# Designing a nanobody against a Sphingobium gamma-glutamylcyclotransferase family protein

Target sequence: MNRDREACPLPDPTPIFVYGTLRPGDVGFIEAGLEGRVALLGPACVRGTLYDLGDYPGAVLGGTGLIVGELLRPLDDALLAILDGYELYDPVDEKRSEYLRLRVTIVDANLSAWIYAYNHSLKGVPIIPGGDWRLFRLASL

Starting nanobody, numbered sequentially along the chain: QVQLQESGGGLVQAGGSLRLSCAVSGIAVRFAFMYWYRQAPGKQRELVAIIVGSDYIEYADSAKGRFTISRDNTKNTVYLQMDNLKPEDTAVYYCNALRKITHYWGQGTQVTVSS

Predicted starting complex, target first:
């Protein structure tokens, strides 16, 4: 698949769209040490389907569904390396990567961002209705 | 399942060196969050060094200039080279891996620096 064909210019610095455990205040945000490394730009959505992997979600891009999240501005040159490690993304071995770092267009904005999309089989994995991990997790309590 | 095993601790004279090893299974060290921590008697556990992603490395102030974190991706092993050791470096040293939301710890290896 050629990711470069969907070229909307990437902003400088390119923001990160987060939709799961990396959302501000969630466990992954804290454990990956993102405090002080990002600024919150605000809420956003992308086109896709969100799946329930248990302790964290996985996104599949495209279609008419929505995934709810936030945009983060990197403040630190090391941020992508940190997020790649957290998401188990290996750019030289994408087949083994649990998530892939992809470009995505923000709904109702002329803006591209990075997202970590799930890269393994989703056979039998439930869809999260409404595409909002935070609301889904609260309702599952 | 992620498992970690530290080795290389021991007794060393002040000014000496030790190399700690952490053998890792269940996660590739190449792109995982890998940490060294230490805990001296009566003190809280403290971060010593981090290696993550392709080559992001950070050190605690107490370790800068004396300690070097590294990894061998072929052996799936993380190292801590400790040079110019001081009695204040005496502690149990722990290897840690973060996979998603969970930290995995080794059993620790004792480092004792005599004056």
């Amino acid at each position: 698949m050629n990711r470069d064909r969907e070229a909307c210019p990437l902003p400088d610095p390119t923001p990160i769209f987060v939709y799961g455990t990396l959302r501000p205040g969630d466990v992954g945000f804290i454990e990956a040490g993102l405090e002080g490394r990002v600024a919150l730009l605000g809420p956003a959505c992308v086109r896709g389907t969100l799946y329930d992997l248990g302790d964290y979600p996985g996104a599949v891009l495209g279609g008419t569904g929505l995934i709810v999240g936030e945009l983060l501005r990197p403040l630190d040159d090391a941020l992508l390396a940190i997020l790649d490690g957290y998401e188990l993304y290996d750019p030289v071995d994408e087949k083994r990567s649990e998530y892939l770092r992809l470009r995505v267009t923000i709904v109702d904005a002329n803006l591209s961002a990075w997202i970590y999309a799930y890269n393994h089989s989703l056979k039998g994995v439930p869809i999260i209705p409404g595409g909002d991990w935070r609301l889904f997790r609260l309702a599952s309590l | 399942q992620v498992q970690l095993q530290e080795s290389g601790g021991g007794l060393v004279q002040a000014g000496g060196s030790l190399r700690l090893s952490c053998a890792v299974s269940g996660i590739a060290v190449r792109f995982a969050f890998m940490y060294w921590y230490r805990q001296a008697p009566g003190k809280q556990r403290e971060l010593v060094a981090i290696i993550v992603g392709s080559d992001y490395i950070e050190y605690a102030d107490s370790a800068k200039g004396r300690f070097t974190i590294s990894r061998d991706n072929t052996k799936n092993t993380v190292y801590l080279q400790m040079d110019n050791l001081k009695p204040e470096d005496t502690a149990v040293y722990y290897c840690n891996a973060l996979r998603k939301i969970t930290h995995y710890w080794g059993q620790g290896t004792q480092v004792t620096v005599s004056s």

All structures and binding effects described here come from computation, and none is a laboratory measurement.

## Round 1: leucine 98 to phenylalanine

Problem: The starting nanobody has no reliable modelled placement, so its contacts are unknown. What happens when its CDR3 loop changes leucine 98 to phenylalanine?

Solution: The edit is predicted to weaken binding and is dropped. The placement stays uncertain, leaving no contacts to explain why.

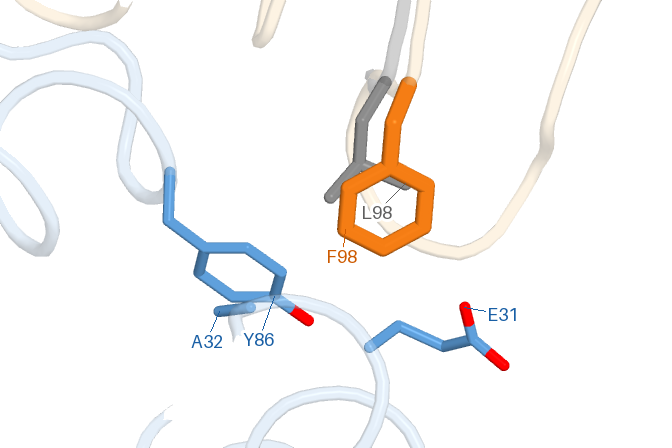
Leucine 98 to phenylalanine with target Glu31, Ala32 and Tyr86, showing the old side chain in gray, the new in orange and target residues in blue. Only one of the repeated predictions is pictured each time, with dashes for its possible hydrogen bonds; the text counts only contacts that most of the models share.

## Round 2: lysine 100 to phenylalanine, histidine 103 to isoleucine

Problem: Neither CDR3 residue has known partners yet. How do lysine 100 to phenylalanine and histidine 103 to isoleucine fare together?

Solution: The pair is expected to hurt, so the starting sequence remains the working design. Two polar side chains become hydrophobic, but without a dependable placement the cause is unclear.

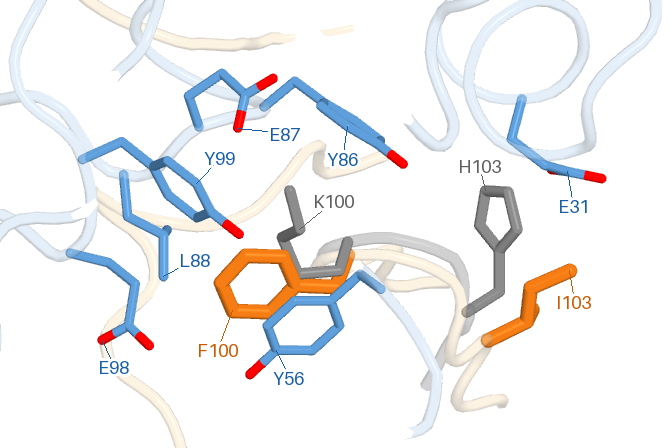
Lysine 100 to phenylalanine and histidine 103 to isoleucine, with target residues including Glu31, Glu87 and Leu88.

## Round 3: arginine 30 to serine

Problem: The contacts of the nanobody's Arg30, in CDR1, are likewise unknown. What does arginine 30 to serine do?

Solution: It is predicted to strengthen binding and joins the working design. Ser30 has no consistent partner, so the benefit may come from removing a long, charged side chain that hinders docking.

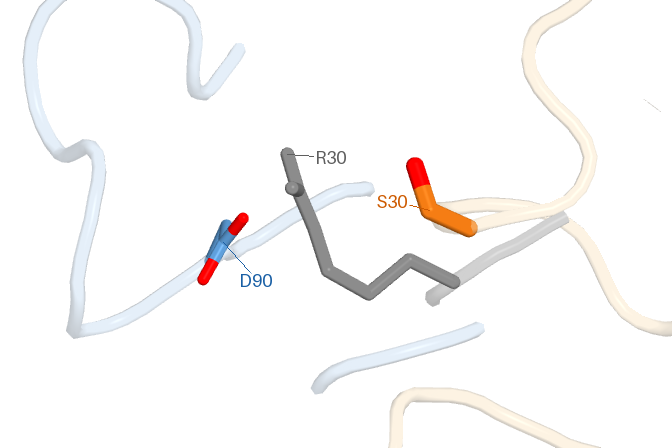
Arginine 30 to serine, with target Asp90.

## Round 4: valine 52 to leucine, tyrosine 56 to leucine

Problem: In CDR2, Val52 grazes the target's helical Ala81, Ile82 and Gly85. The nanobody's Tyr56 hydrogen-bonds to target Arg37 and rests against Ala78 and Ile82. What follows from valine 52 to leucine with tyrosine 56 to leucine?

Solution: Together they are expected to hurt badly and are discarded. The placement becomes unreliable. Crowding at 52 or losing the polar ring at 56 could be responsible.

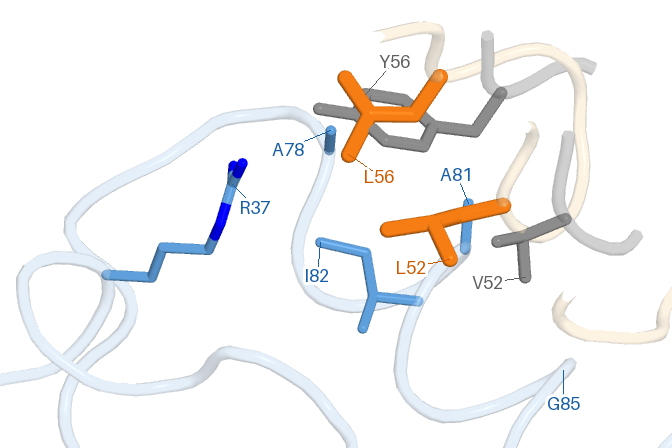
Valine 52 to leucine and tyrosine 56 to leucine, with target Arg37, Ala78, Ala81, Ile82 and Gly85.

## Round 5: phenylalanine 33 to isoleucine

Problem: Phe33 of CDR1 lies against the target's helical Ala32, Ile82, Gly85 and Tyr86. How does phenylalanine 33 to isoleucine affect binding?

Solution: The edit is predicted to strengthen binding greatly and is kept. Ile33 retains all those partners except Ala32, which now meets the nanobody's Leu98. Its His103 also settles against target Glu31, hydrogen-bonding to the backbone. The smaller hydrophobic side chain probably lets CDR3 move closer.

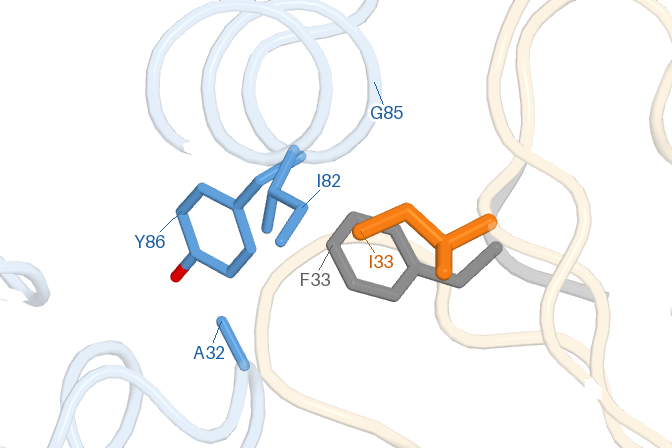
Phenylalanine 33 to isoleucine, with target Ala32, Ile82, Gly85 and Tyr86.

## Round 6: alanine 32 to valine

Problem: The nanobody's Ala32, in CDR1, makes no lasting contact. What comes of alanine 32 to valine?

Solution: Valine is expected to help and enters the working design. It brushes target Gly85 and Leu88, and the nanobody's Lys100 gains contact with Leu88. A little extra hydrophobic bulk may fill a gap there.

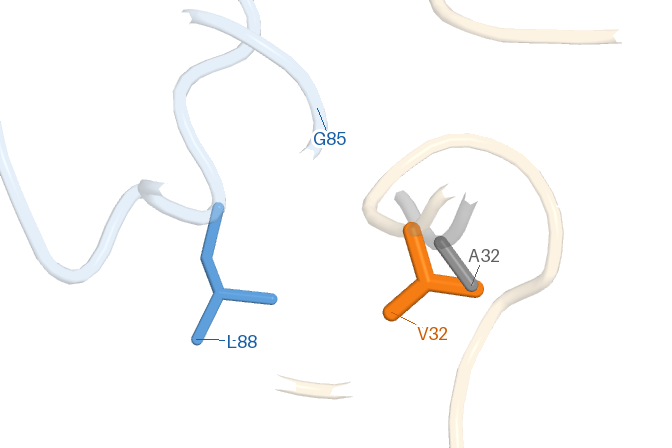
Alanine 32 to valine, with target Gly85 and Leu88.

## Round 7: lysine 100 to tyrosine

Problem: Lys100 of CDR3 runs along target Tyr56 and Leu88 and forms a salt bridge with Glu87. What is the effect of lysine 100 to tyrosine?

Solution: This edit is predicted to weaken binding sharply and is rejected. No trustworthy placement remains. Lysine offers both a flexible hydrocarbon stem and a positive tip, a combination that tyrosine, like phenylalanine earlier, probably cannot replace.

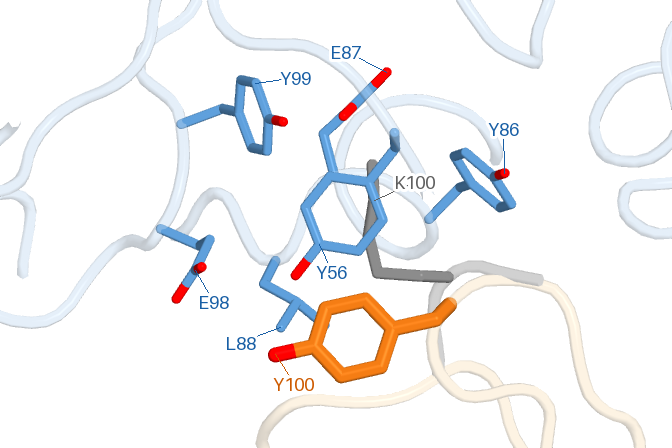
Lysine 100 to tyrosine, with target residues including Tyr56, Glu87 and Leu88.

## Round 8: isoleucine 101 to leucine

Problem: Ile101 of CDR3 nestles against target Thr21, Val27 and Asp55. How does isoleucine 101 to leucine compare?

Solution: The swap is expected to hurt, so isoleucine stays. Leucine reaches the same partners, and contacts alone do not explain the loss. The position of the branch may matter for fit.

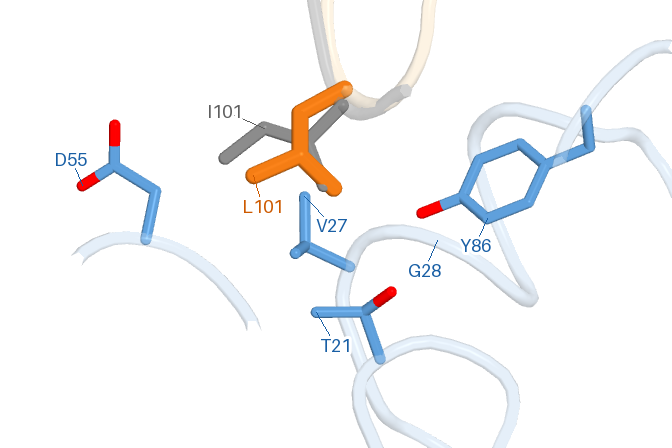
Isoleucine 101 to leucine, with target residues including Thr21, Val27 and Asp55.

## Round 9: serine 54 to arginine, tyrosine 56 to histidine

Problem: In CDR2, Ser54 has no regular partner, and Tyr56 now sits against target Ala78 and Ala81. What results from serine 54 to arginine with tyrosine 56 to histidine?

Solution: The pair is predicted to strengthen binding, and both carry forward. Arg54 skims target Val92, His56 keeps both alanines, and the nanobody's Lys100 adds target Tyr99. A smaller ring may suit the helix surface, but neither edit can be credited alone.

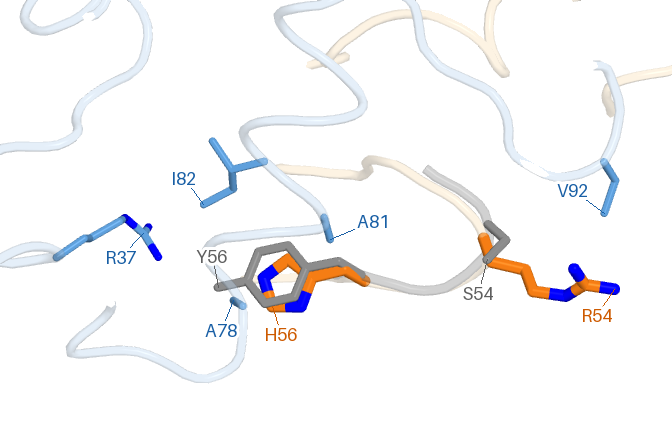
Serine 54 to arginine and tyrosine 56 to histidine, with target residues including Ala78, Ala81 and Val92.

## Round 10: phenylalanine 31 to methionine

Problem: Phe31 of CDR1 spreads across target Leu88, Asp90, Asp93, Arg96 and Ser97. What does phenylalanine 31 to methionine bring?

Solution: Predicted binding is essentially unchanged, and the working design keeps phenylalanine. Met31 only grazes target Gly85 and Leu88. The nanobody's Val52 and Lys100 also lose contacts, while His103 gains a hydrogen bond to the backbone of target Glu31. The ring's broad contact may matter less than it appears.

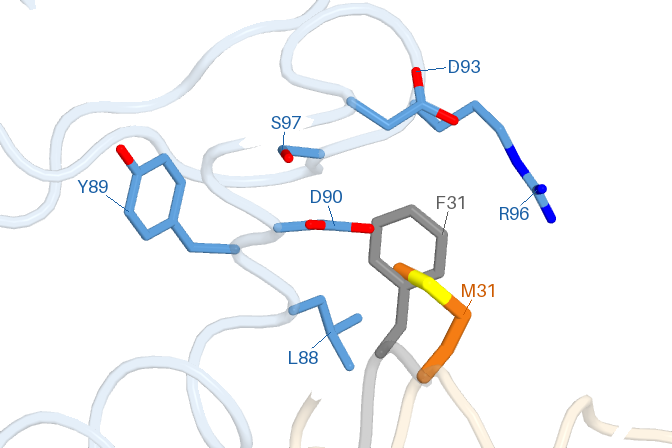
Phenylalanine 31 to methionine, with target residues including Leu88, Asp90, Asp93, Arg96 and Ser97.

## Round 11: leucine 98 to phenylalanine

Problem: Leu98 of CDR3 now leans on the target's helical Glu31 and Ala32. How does leucine 98 to phenylalanine fare in this setting?

Solution: It is expected to hurt severely and is set aside. Phe98 keeps both partners and adds target Tyr86, but the nanobody's Phe31 loses Leu88, Asp90 and Asp93. The ring may shift the whole binder out of its best fit.

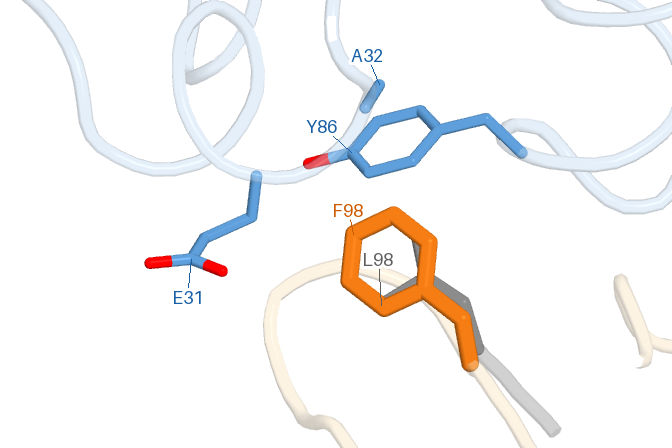
Leucine 98 to phenylalanine, with target Glu31, Ala32 and Tyr86.

## Round 12: valine 32 to glutamine, leucine 98 to isoleucine

Problem: The nanobody's Val32 lightly meets target Gly85 and Leu88, while Leu98 contacts Glu31 and Ala32. What happens with valine 32 to glutamine and leucine 98 to isoleucine?

Solution: The combination is predicted to weaken binding greatly, and neither edit stays. Gln32 keeps the light contacts, while Ile98 trades target Ala32 for Tyr86. The nanobody's Lys100 trades Leu88 for Tyr86, and Phe31 loses Asp93 and Ser97. Either added polarity at 32 or altered branching at 98 could disturb the fit.

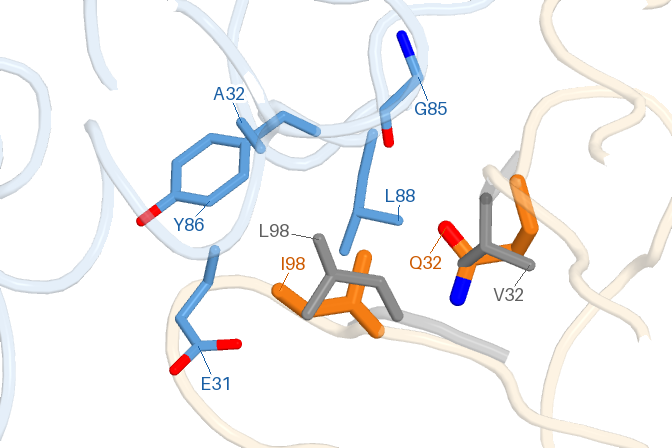
Valine 32 to glutamine and leucine 98 to isoleucine, with target Glu31, Ala32, Gly85, Tyr86 and Leu88.

## Round 13: leucine 98 to tyrosine

Problem: The nanobody's Leu98 still rests against target Glu31 and Ala32. What does leucine 98 to tyrosine do?

Solution: Tyrosine is expected to hurt greatly, so leucine remains. The model no longer places the nanobody reliably. Taken with phenylalanine and isoleucine, this suggests a site that prefers leucine's particular size and shape.

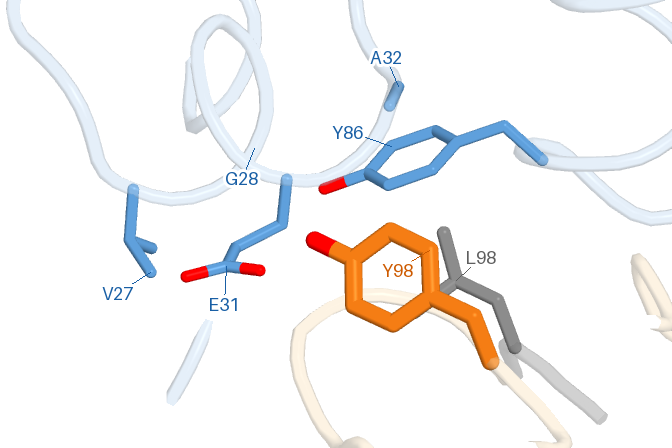
Leucine 98 to tyrosine, with target residues including Glu31, Ala32 and Tyr86.

## Round 14: serine 30 to glycine, valine 32 to proline

Problem: In CDR1, Ser30 now brushes target Asp90, and Val32 brushes Gly85 and Leu88. How do serine 30 to glycine and valine 32 to proline fare?

Solution: They are predicted to weaken binding substantially and are dropped. Gly30 grazes target Leu88 and Asp90, and Pro32 presses against Leu88, which the nanobody's Lys100 loses. Glycine loosens a backbone and proline restricts it, so either may reshape the loop.

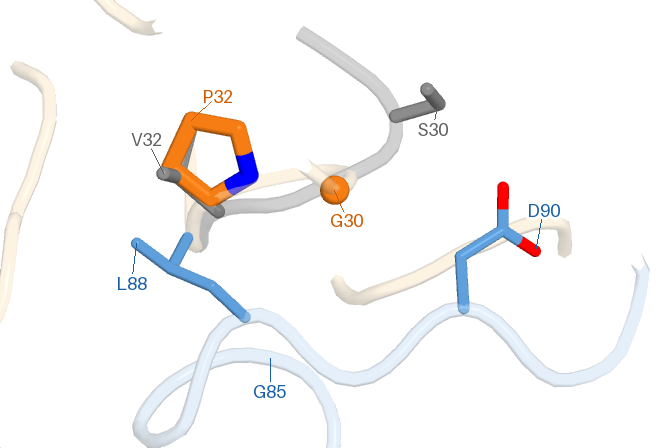
Serine 30 to glycine and valine 32 to proline, with target Gly85, Leu88 and Asp90.

## Round 15: arginine 54 to glycine, arginine 99 to lysine

Problem: Arg54 of CDR2 skims target Val92. Arg99 of CDR3 lies along target Leu88 and forms a salt bridge with Glu98. What follows from arginine 54 to glycine with arginine 99 to lysine?

Solution: The pair is expected to make little difference, and the working design stands. Gly54 has no steady partner, and Lys99 keeps Leu88 without the salt bridge. Neither lost contact seems essential, although the edits could offset each other.

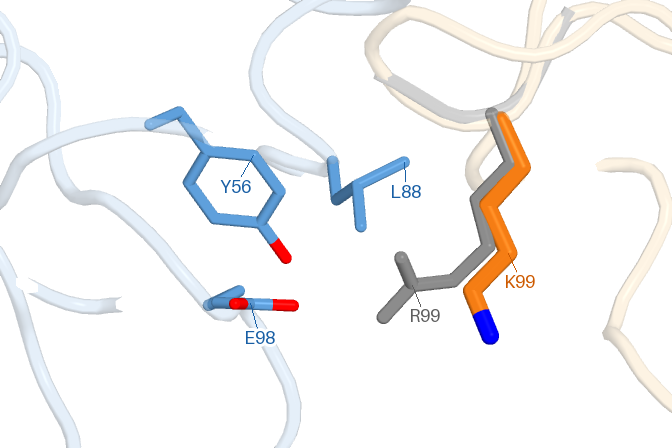
Arginine 99 to lysine, with target Tyr56, Leu88 and Glu98.

## Round 16: glutamate 58 to alanine

Problem: Glu58 of CDR2 forms a salt bridge with target Arg37. What is the effect of glutamate 58 to alanine?

Solution: The edit is predicted to weaken binding sharply and is rejected. Ala58 makes no lasting contact, the nanobody's His56 loses target Ala78, and Lys100 loses target Tyr99. The charge pair probably anchors CDR2 beside the helix.

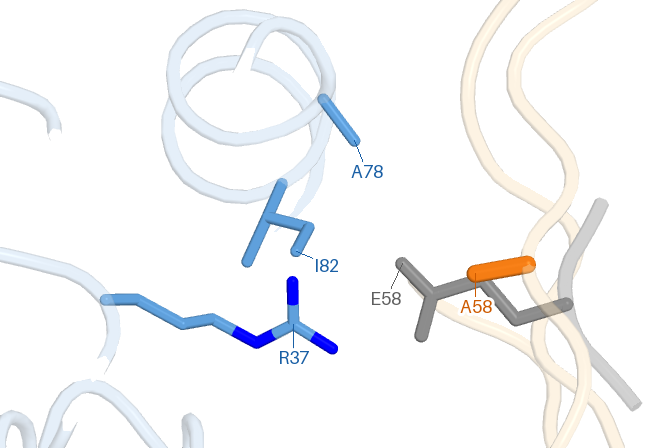
Glutamate 58 to alanine, with target Arg37, Ala78 and Ile82.

## What this target wants from a binder

The best design is the working design from round 9, with Ser30, Val32, Ile33, Arg54 and His56. It has a confidently modelled interface and is predicted to bind far more strongly than the start.

Final sequence: QVQLQESGGGLVQAGGSLRLSCAVSGIAVSFVIMYWYRQAPGKQRELVAIIVGRDHIEYADSAKGRFTISRDNTKNTVYLQMDNLKPEDTAVYYCNALRKITHYWGQGTQVTVSS

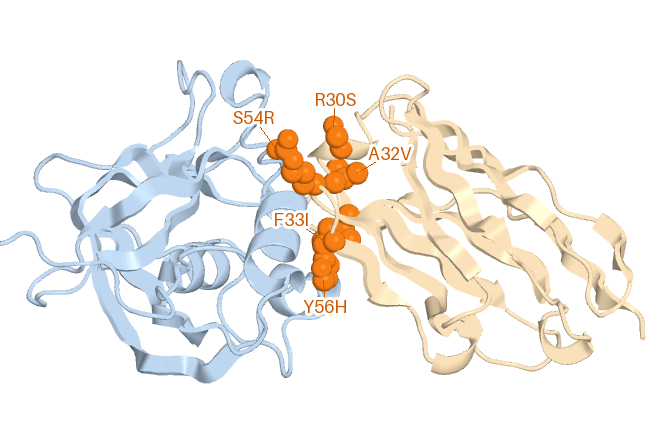
The final complex, with the target in pale blue, the binder in pale orange and side chains that differ from the start as orange spheres.

The predictions favor compact hydrophobic side chains against the target's helices: nanobody Ile33 at Ile82, Gly85 and Tyr86, Val32 near Gly85, and Leu98 at Glu31 and Ala32. Ile101 suits the patch around target Val27. In CDR2, the favored design lays Val52 and the small ring of His56 along the helix bearing target Ala81, while in CDR3 His103 hydrogen-bonds to target Glu31.

They also favor two charge pairs, nanobody Glu58 with target Arg37 and nanobody Lys100 with target Glu87, and serine over arginine at binder position 30. Positions 31, 54 and 99 appear more tolerant.

The predictions argue against aromatic rings at binder positions 33, 98 and 100, leucine at 101, and removing the acid at 58. They also disfavor leucines at both 52 and 56, glutamine at 32 with isoleucine at 98, and glycine at 30 with proline at 32.